# Tuning a helical minibinder against a Uma2 family endonuclease

The target is a Uma2 family endonuclease from unclassified Sorangiineae, or possibly one domain of it: MARAPVLHDAVRRIRRVEYELLVEAGFFSHERVELLYGTIVCMSPKGPAHETAIAILTERLILRIRHEASVRVQSGFAASDGSEPEPDIAVVPRNDHRTAHPDKAFFLIEVADSSLLTDRTTKAQLYAECGVPEYWVVNVRDGIVEVHTEIVAGAYTRVQPYRPGSIVRPAAFPDVEIAVSDIL

The starting design is a 69-residue minibinder: RRPTPRERLQELIRVLEYALDSGDGDPRDAIRAFQDFLRQMASSRYRPISDPEFQDDLARLARLMMRLR

This is the structural model for those sequences.
């Protein structure tokens, strides 16, 4: 029955509301951080390929989705009581998020260069557990968009690769076509 | 360099606990001093946020700060 290993004075998990209070108090104003499974993680610096992929994706998604959803960029996502990641792109239902981050998304995108292992493992597990039905890992190193879908028992069970020359479409917005060659 | 970042955080926790128990003092000066300490540490190679024990103490601090509301 023991799910969480407790080895000694185990690291106490930070709750999302506690993390948000520290953020509001300015404790991380000099660092880029996110909360993953109760642990505050510093974000790595971004390179031009990473930033360019985000910029192109953001433009294409906004122009195509228009008012059907909100496209949020590098903004907090209220994934669970113990996690508040900062996905590169989150396409969420329209709502007033001035007092609370969204906790639902049609799909999320992480653009990966130096963070590929985390994006494929920790982040994929996190997003599947909180019920995000579609998750893209845009691998700028290898030139592949990896689309994770089909959640069973808290895990994505299907991963579909898309390479330059093909078109990727978010399931929730099938009229939106993203040519992989435009972002990679 | 006598106190570690964790020791400074633990001192803040003690100050806030005293303020909550006694009703005396203004804990905002102590919080501000620790914020200034963290800003000074941002220019160094030492990253206390990466230390799991430091994060555990941050969680305790946050709970105390919620009680001050």
């Amino acid at each position: 029955m023991a799910r969480a290993p407790v080895l000694h004075d185990a690291v106490r998990r930070i709750r999302r509301v506690e993390y948000e209070l520290l953020v509001e108090a300015g404790f991380f104003s000099h660092e880029r951080v996110e909360l993953l499974y109760g642990t505050i993680v510093c974000m790595s610096p971004k390179g031009p390929a990473h930033e360019t992929a985000i910029a192109i994706l953001t433009e294409r998604l906004i122009l195509r989705i228009r008012h059907e959803a909100s496209v949020r960029v590098q903004s907090g996502f209220a994934a669970s009581d113990g996690s508040e990641p900062e996905p590169d792109i989150a396409v969420v239902p329209r709502n007033d998020h001035r007092t609370a981050h969204p906790d639902k998304a049609f799909f999320l995108i992480e653009v990966a260069d130096s963070s590929l292992l985390t994006d494929r493992t920790t982040k994929a597990q996190l997003y599947a557990e909180c019920g995000v039905p579609e998750y893209w890992v845009v691998n700028v190193r290898d030139g592949i968009v990896e689309v994770h879908t089909e959640i069973v028992a808290g895990a994505y069970t299907r991963v579909q690769p898309y390479r330059p020359g093909s078109i990727v479409r978010p399931a929730a917005f099938p009229d939106v076509e993203i040519a992989v060659s435009d972002i990679l | 360099r006598r106190p570690t970042p964790r020791e400074r955080l633990q001192e803040l926790i003690r100050v806030l606990e005293y303020a909550l128990d006694s009703g005396d003092g203004d804990p905002r000066d102590a919080i501000r001093a620790f914020q200034d300490f963290l800003r000074q540490m941002a220019s160094s190679r030492y990253r206390p946020i990466s230390d799991p024990e430091f994060q555990d103490d941050l969680a305790r601090l946050a709970r105390l700060m919620m009680r001050l509301r």

The site centers on target Phe27 and Phe28, in a loop that continues through His30 and Glu31. On one side is a target helix carrying Glu18, Leu21, Leu22 and Ala25, preceded by a loop with Arg12 and Ile14. On the other is a strand with Thr39, Ile40 and Cys42. The binder surrounds Phe27 with helices 2 and 3, while the loop joining them reaches toward the strand.

All structures and outcomes here are computed rather than measured, and each change in binding reflects how a structure prediction model rates the variant's interface. Every variant is made from, and compared with, the best design so far, which I call the template.

## The strand edge and the hydrophobic patch

The sequence containing Gln55Thr is predicted to bind the target far more loosely. In the template, Gln55 on binder helix 3 lies against target Ile14, Thr39 and Ile40 and hydrogen-bonds to the Ile40 backbone. With threonine, the model cannot place the binder with confidence. A short, branched side chain probably cannot reach the strand as the glutamine amide does. The template keeps Gln55.

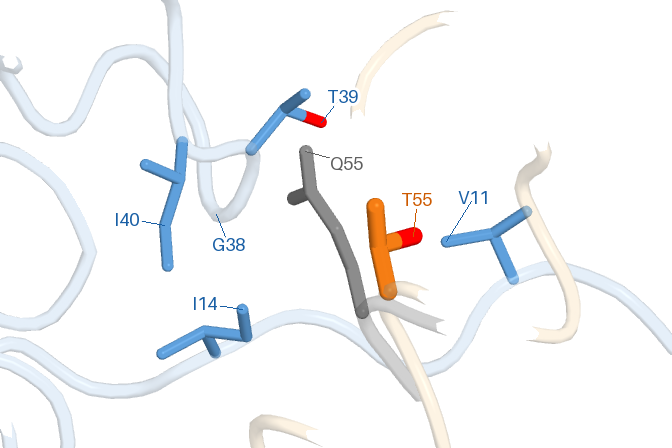
Gln55Thr laid onto the earlier design's pose, with the old side chain gray, the new one orange, and target residues including Ile14, Thr39 and Ile40 blue. These views use one predicted model apiece and draw its polar contacts as dashes; the description keeps to bonds found in a majority of the models.

The Ile49Thr plus Ala62Ile variant's predicted engagement with the target fades sharply. Binder Ile49, in the connecting loop, normally nestles among target Phe28, Ile40 and Cys42, while Ala62 on helix 3 sits against target Glu18 and Leu22. The variant has no reliable pose to inspect. Threonine may be too small and polar for its patch, or isoleucine too bulky between the helices, and neither is kept.

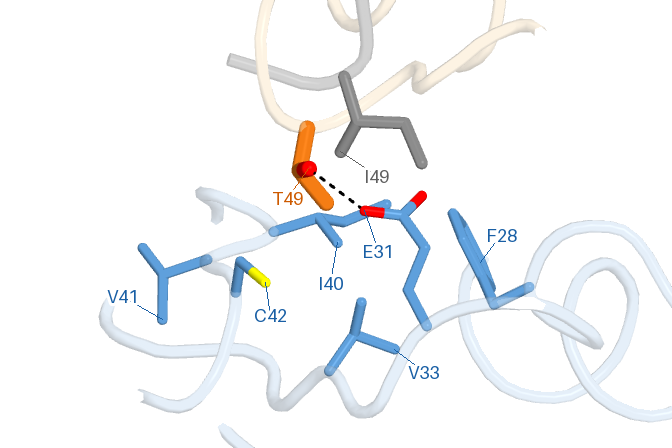
Ile49Thr beside target Phe28, Glu31, Ile40 and Cys42.

The model estimates that Gln35Leu with Ala62Phe greatly diminishes binding. Gln35 on binder helix 2 touches target Phe27 and hydrogen-bonds to the Ala25 backbone, a bond that leucine's side chain cannot make. Again the binder's placement is uncertain. Both variants that enlarge Ala62 fare badly, which suggests a tight space there, although each carries another substitution. The starting design remains the template.

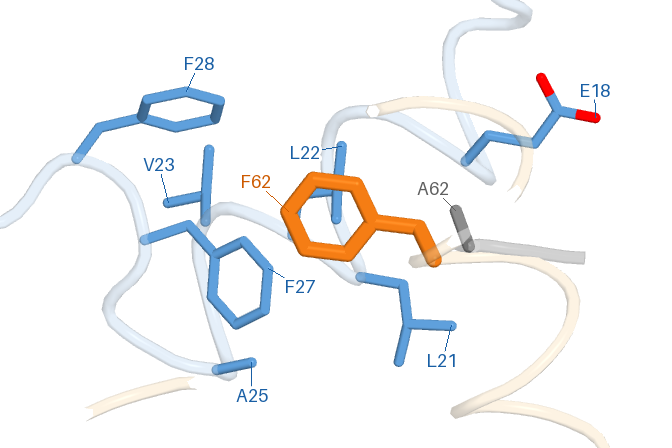
Ala62Phe laid onto the earlier design's pose, near target Glu18, Leu21, Leu22 and Phe27.

## Helix 3 near target Arg12 and Ile14

Given Ala59Gly, predicted binding rises substantially. Ala59 on binder helix 3 only grazes target Ile14 and Glu18, and glycine retains just the light touch on Ile14. Next door, binder Leu58 gains contact with target Leu22. Glycine usually costs helix stability, but removing the methyl group may let this helix settle more closely against the target. This variant becomes the template.

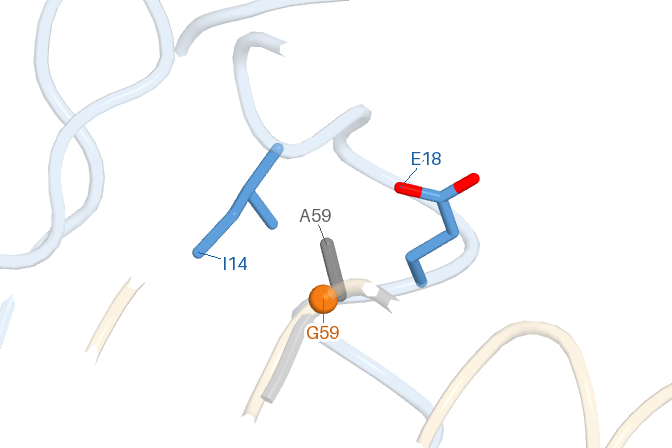
Ala59Gly with target Ile14 and Glu18.

Carrying Arg39Asp and Asp56Ile, the binder is expected to attach much less firmly. On helix 2, Arg39 brushes target His30, whereas aspartate finds no lasting partner. On helix 3, isoleucine trades Asp56's faint contact with target Arg12 for packing against Val11. Elsewhere, binder Leu58 loses its packing with target Leu22, and binder Arg63 with target Glu18. One or both substitutions may unseat helix 3, and the pair is dropped.

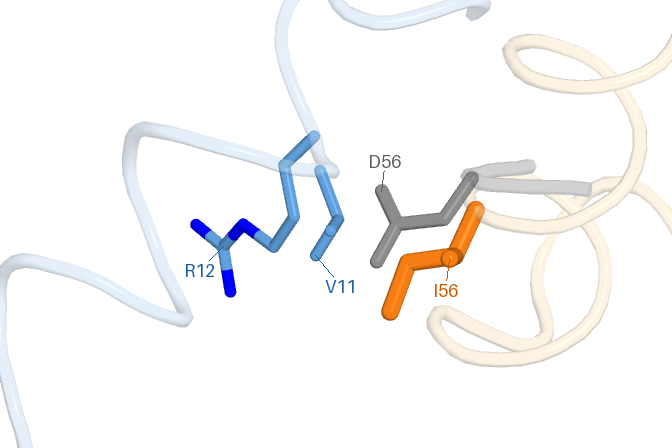
Asp56Ile with target Val11 and Arg12.

## The connecting loop and its neighbors

The model suggests that Met41Phe with Arg47Lys leaves affinity higher than before. In the binder loop, Arg47 only skims target Glu31 and Cys42, but lysine forms a salt bridge with Glu31 and rests against Cys42. Position 41 on helix 2 has no consistent target contact with either side chain. Binder Ile31 picks up target Phe27, while Ile49 loses target Phe28. The salt bridge is the most visible explanation, though a contribution from Phe41 cannot be excluded. Both substitutions join the template.

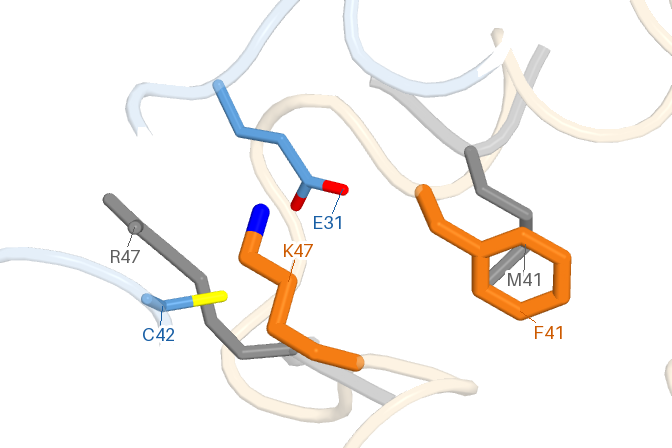
Arg47Lys and Met41Phe, shown with target Glu31 and Cys42.

The sequence containing Gln55Arg and Asp56Glu binds far more loosely in the prediction. The template's Gln55 still hydrogen-bonds to the backbone of target Ile40, while Asp56 has only glancing contact with target Val11 and Arg12. No dependable pose emerges for the variant. Given the Gln55Thr result, I suspect the loss of glutamine, but this pair does not isolate it. The template is unchanged.

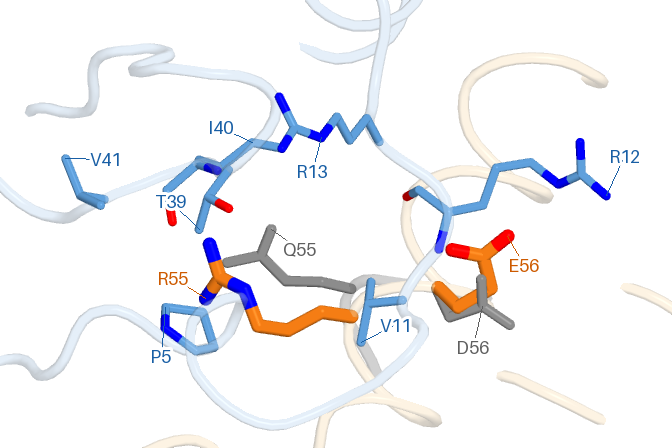
Gln55Arg and Asp56Glu laid onto the earlier design's pose, near target Val11, Arg12, Thr39 and Ile40.

The Ile49Tyr variant's modelled engagement with the target fades markedly. Locally the substitution looks attractive: isoleucine contacts target Ile40 and Cys42, and tyrosine keeps those, adds Phe28 and Glu31, and hydrogen-bonds to Glu31. Binder Gln55 also gains target Thr39.

The contacts along helix 2 change as well, however. Binder Phe37 and Phe41 now meet target Phe27, while Ile31 and Gln35 leave it, and Gln35 loses its bond to the target Ala25 backbone. The larger ring may demand an arrangement that this helix accommodates poorly. The template keeps Ile49.

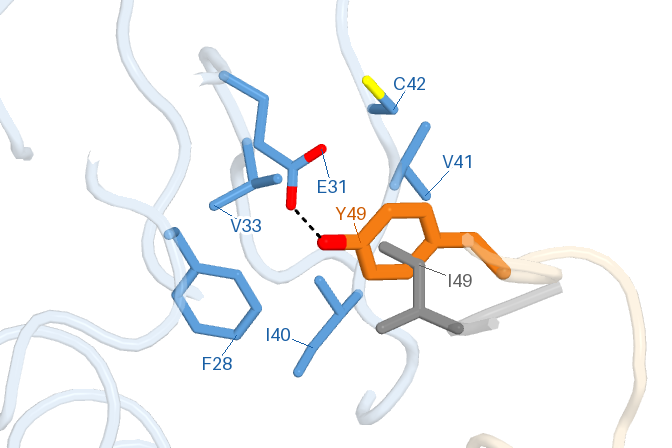
Ile49Tyr among target Phe28, Glu31, Ile40 and Cys42.

The model estimates that Leu38Ala together with Ile49Tyr boosts binding. Tyr49 makes the same contacts as in the previous variant. On helix 2, Leu38 touches target Phe27, whereas the smaller alanine fits against both Ala25 and Phe27, and the binder's pose shifts. Binder Phe34 gains target Leu21 and Ala25, and Phe37 gains Phe27, although the Ile31 and Gln35 contacts are lost again.

Only Leu38Ala separates this variant from the previous one, so it accounts for the turnaround when Tyr49 is present. Trimming the leucine plausibly gives helix 2 room to settle. Whether it would help alone is untested. Both substitutions are carried forward.

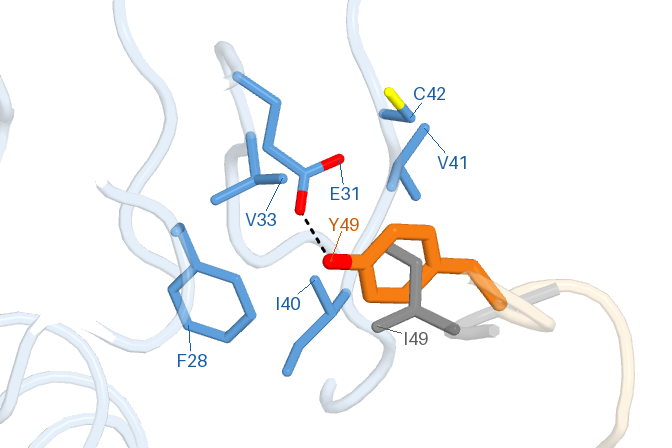
Ile49Tyr in the paired variant, with target Phe28, Glu31, Ile40 and Cys42.

## Along the helices flanking target Phe27

Given Arg60Tyr, computed binding stays about level. Neither side chain at this helix 3 position makes a persistent contact with the target, which probably explains why swapping a charge for an aromatic ring matters so little. The template retains Arg60.

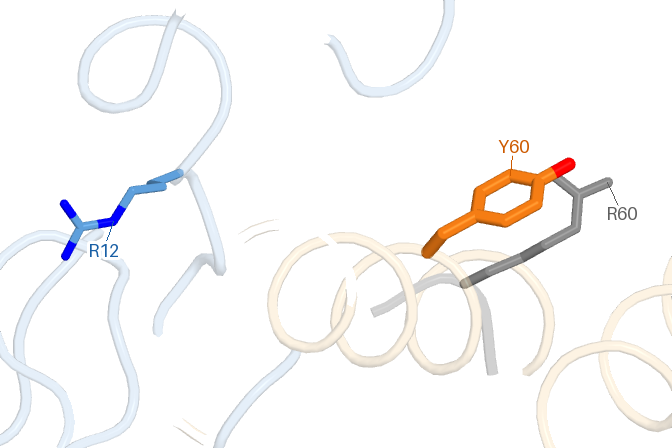
Arg60Tyr, shown with target Arg12.

Carrying Gln55Asp and Leu58Ile, the binder is predicted to attach less firmly. Asp55 touches target Arg13, Ile14 and Thr39 but gives up Ile40, including the backbone hydrogen bond. Ile58 keeps leucine's contact with target Phe27 and adds Ile14 and Leu22. Aspartate is shorter than glutamine and has no amide to donate a hydrogen bond, so the added packing may fail to repay the loss at the strand. Neither substitution is kept.

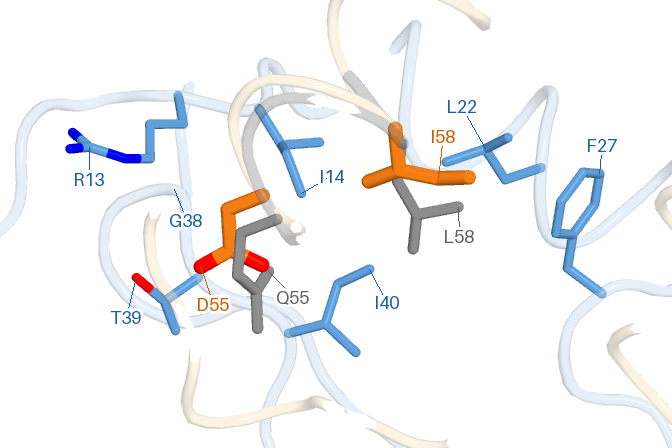
Gln55Asp and Leu58Ile with target Arg13, Ile14, Leu22, Phe27, Thr39 and Ile40.

The model suggests that Ala38Pro with Met66Leu leaves affinity far lower than before. Pro38 retains alanine's contacts and adds target Gly26, but binder Phe34, a turn earlier, loses target Leu21, Ala25 and Phe27. Proline lacks the backbone NH that would bond to that earlier turn, so it may distort helix 2. On helix 3, Met66 spans target Val17, Glu18 and Leu21, while leucine reaches only Leu21. Either loss could matter, and the template stands.

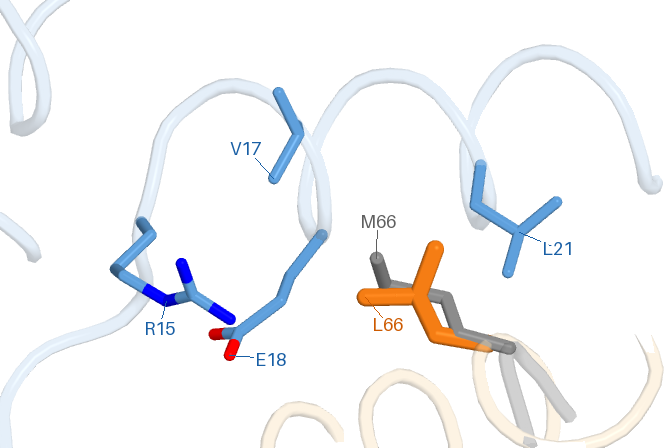
Met66Leu beside target Val17, Glu18 and Leu21.

The sequence containing Phe37Val and Ala42His is expected to bind much more loosely. Both positions are on helix 2, and both touch target Phe27 in the template. Valine makes no stable contact, and histidine lies against target His30 instead. Binder Phe34, Ala38 and Phe41 also lose target Leu21, Ala25 and Phe28, respectively. Helix 2 seems to loosen its hold, and new contacts from binder Leu61 to target Leu22 and Arg69 to Leu21 apparently do not compensate. The pair is set aside.

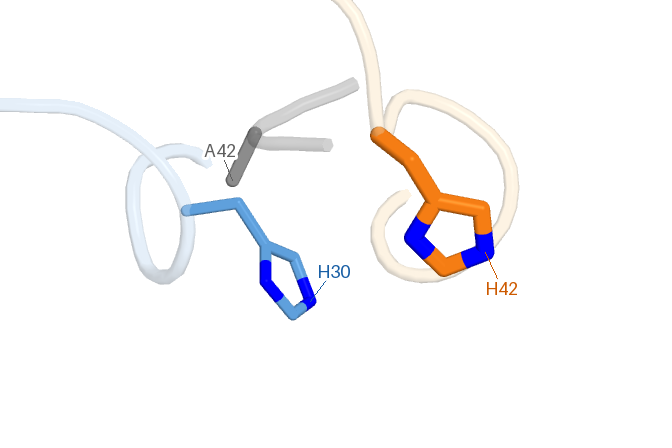
Ala42His near target His30, with the old binder laid onto the new pose.

The Lys47Asn plus Gln55Ile variant's predicted engagement fades steeply. The shorter, neutral Asn47 loses lysine's contact with target Glu31. Ile55 still touches target Ile40, but it leaves Thr39 and its side chain cannot hydrogen-bond. Binder Phe41, Tyr49 and Met66 lose target Phe28, Ile40 and Glu18, respectively, while Leu58 gains Phe28 and the Ala42 backbone bonds to target His30. The result fits a need for long polar side chains at these positions, without showing which matters more. The template keeps both.

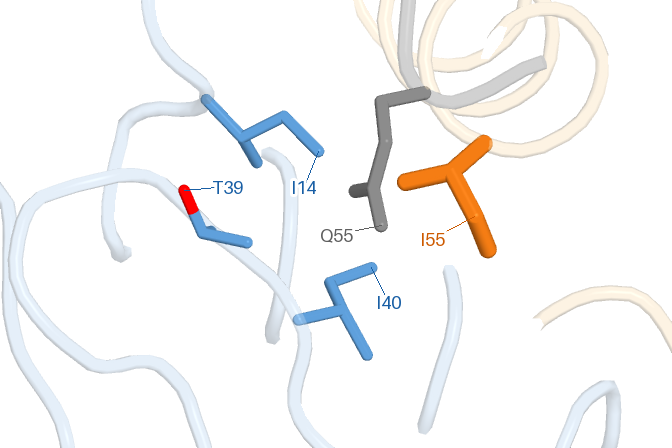
Gln55Ile with target Ile14, Thr39 and Ile40.

The model estimates that Ala42Ser with Leu58Ala strongly diminishes binding. Ser42 exchanges alanine's contact with target Phe27 for a hydrogen bond from its own backbone to His30. Ala58 also loses Phe27 and only brushes target Ile14, Leu22 and Ile40. Binder Tyr49 gains target Val33, and Arg69 gains Leu21, but thinning the nonpolar cover over Phe27 from both helices probably costs more. Neither substitution is adopted.

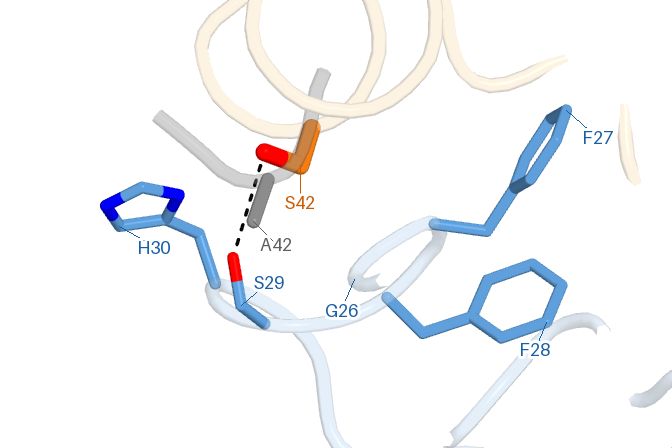
Ala42Ser beside the target loop from Gly26 to His30.

## The whole interface

The best design overall carries Leu38Ala, Met41Phe, Arg47Lys, Ile49Tyr and Ala59Gly. Its interface is modelled with confidence, and its predicted binding is far better than that of the starting design.

Its sequence is: RRPTPRERLQELIRVLEYALDSGDGDPRDAIRAFQDFARQFASSRYKPYSDPEFQDDLGRLARLMMRLR

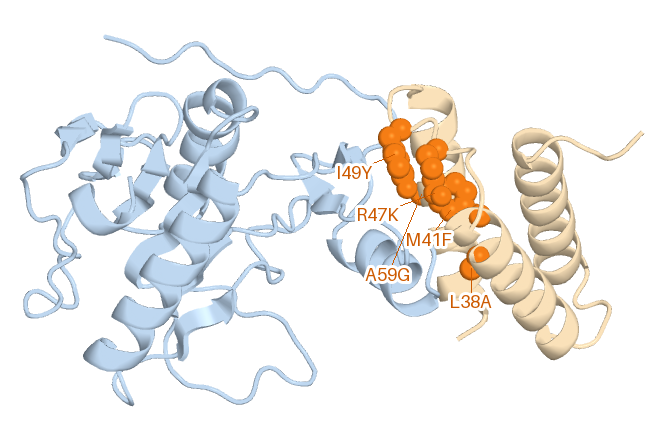
The final complex, with the target pale blue, the binder pale orange and the side chains that differ from the start as orange spheres.

The predictions favor a close-fitting nonpolar surface around target Phe27. Binder Phe34, Phe37 and Phe41 supply aromatic rings, Ala38 and Ala42 supply small side chains between them, and Leu58 and Leu61 close in from helix 3. Along the target helix, the favored design has Met65 and Met66 against Leu21 and a salt bridge from Arg63 to Glu18. Small residues appear to suit this face, with direct evidence for Gly59 and only paired substitutions supporting Ala62.

At the strand, the predictions favor glutamine at binder position 55, where it reaches the target Ile40 backbone. Every variant replacing it fares worse. Near target Glu31 they favor Lys47, introduced together with Phe41, and Tyr49, provided position 38 is trimmed to alanine.

They argue against bulk at position 62, proline in helix 2, and smaller side chains at 37 or 58, though each of these warnings rests on paired substitutions. They also argue against judging a substitution by its own new contacts, since a local gain can come with losses elsewhere in the interface.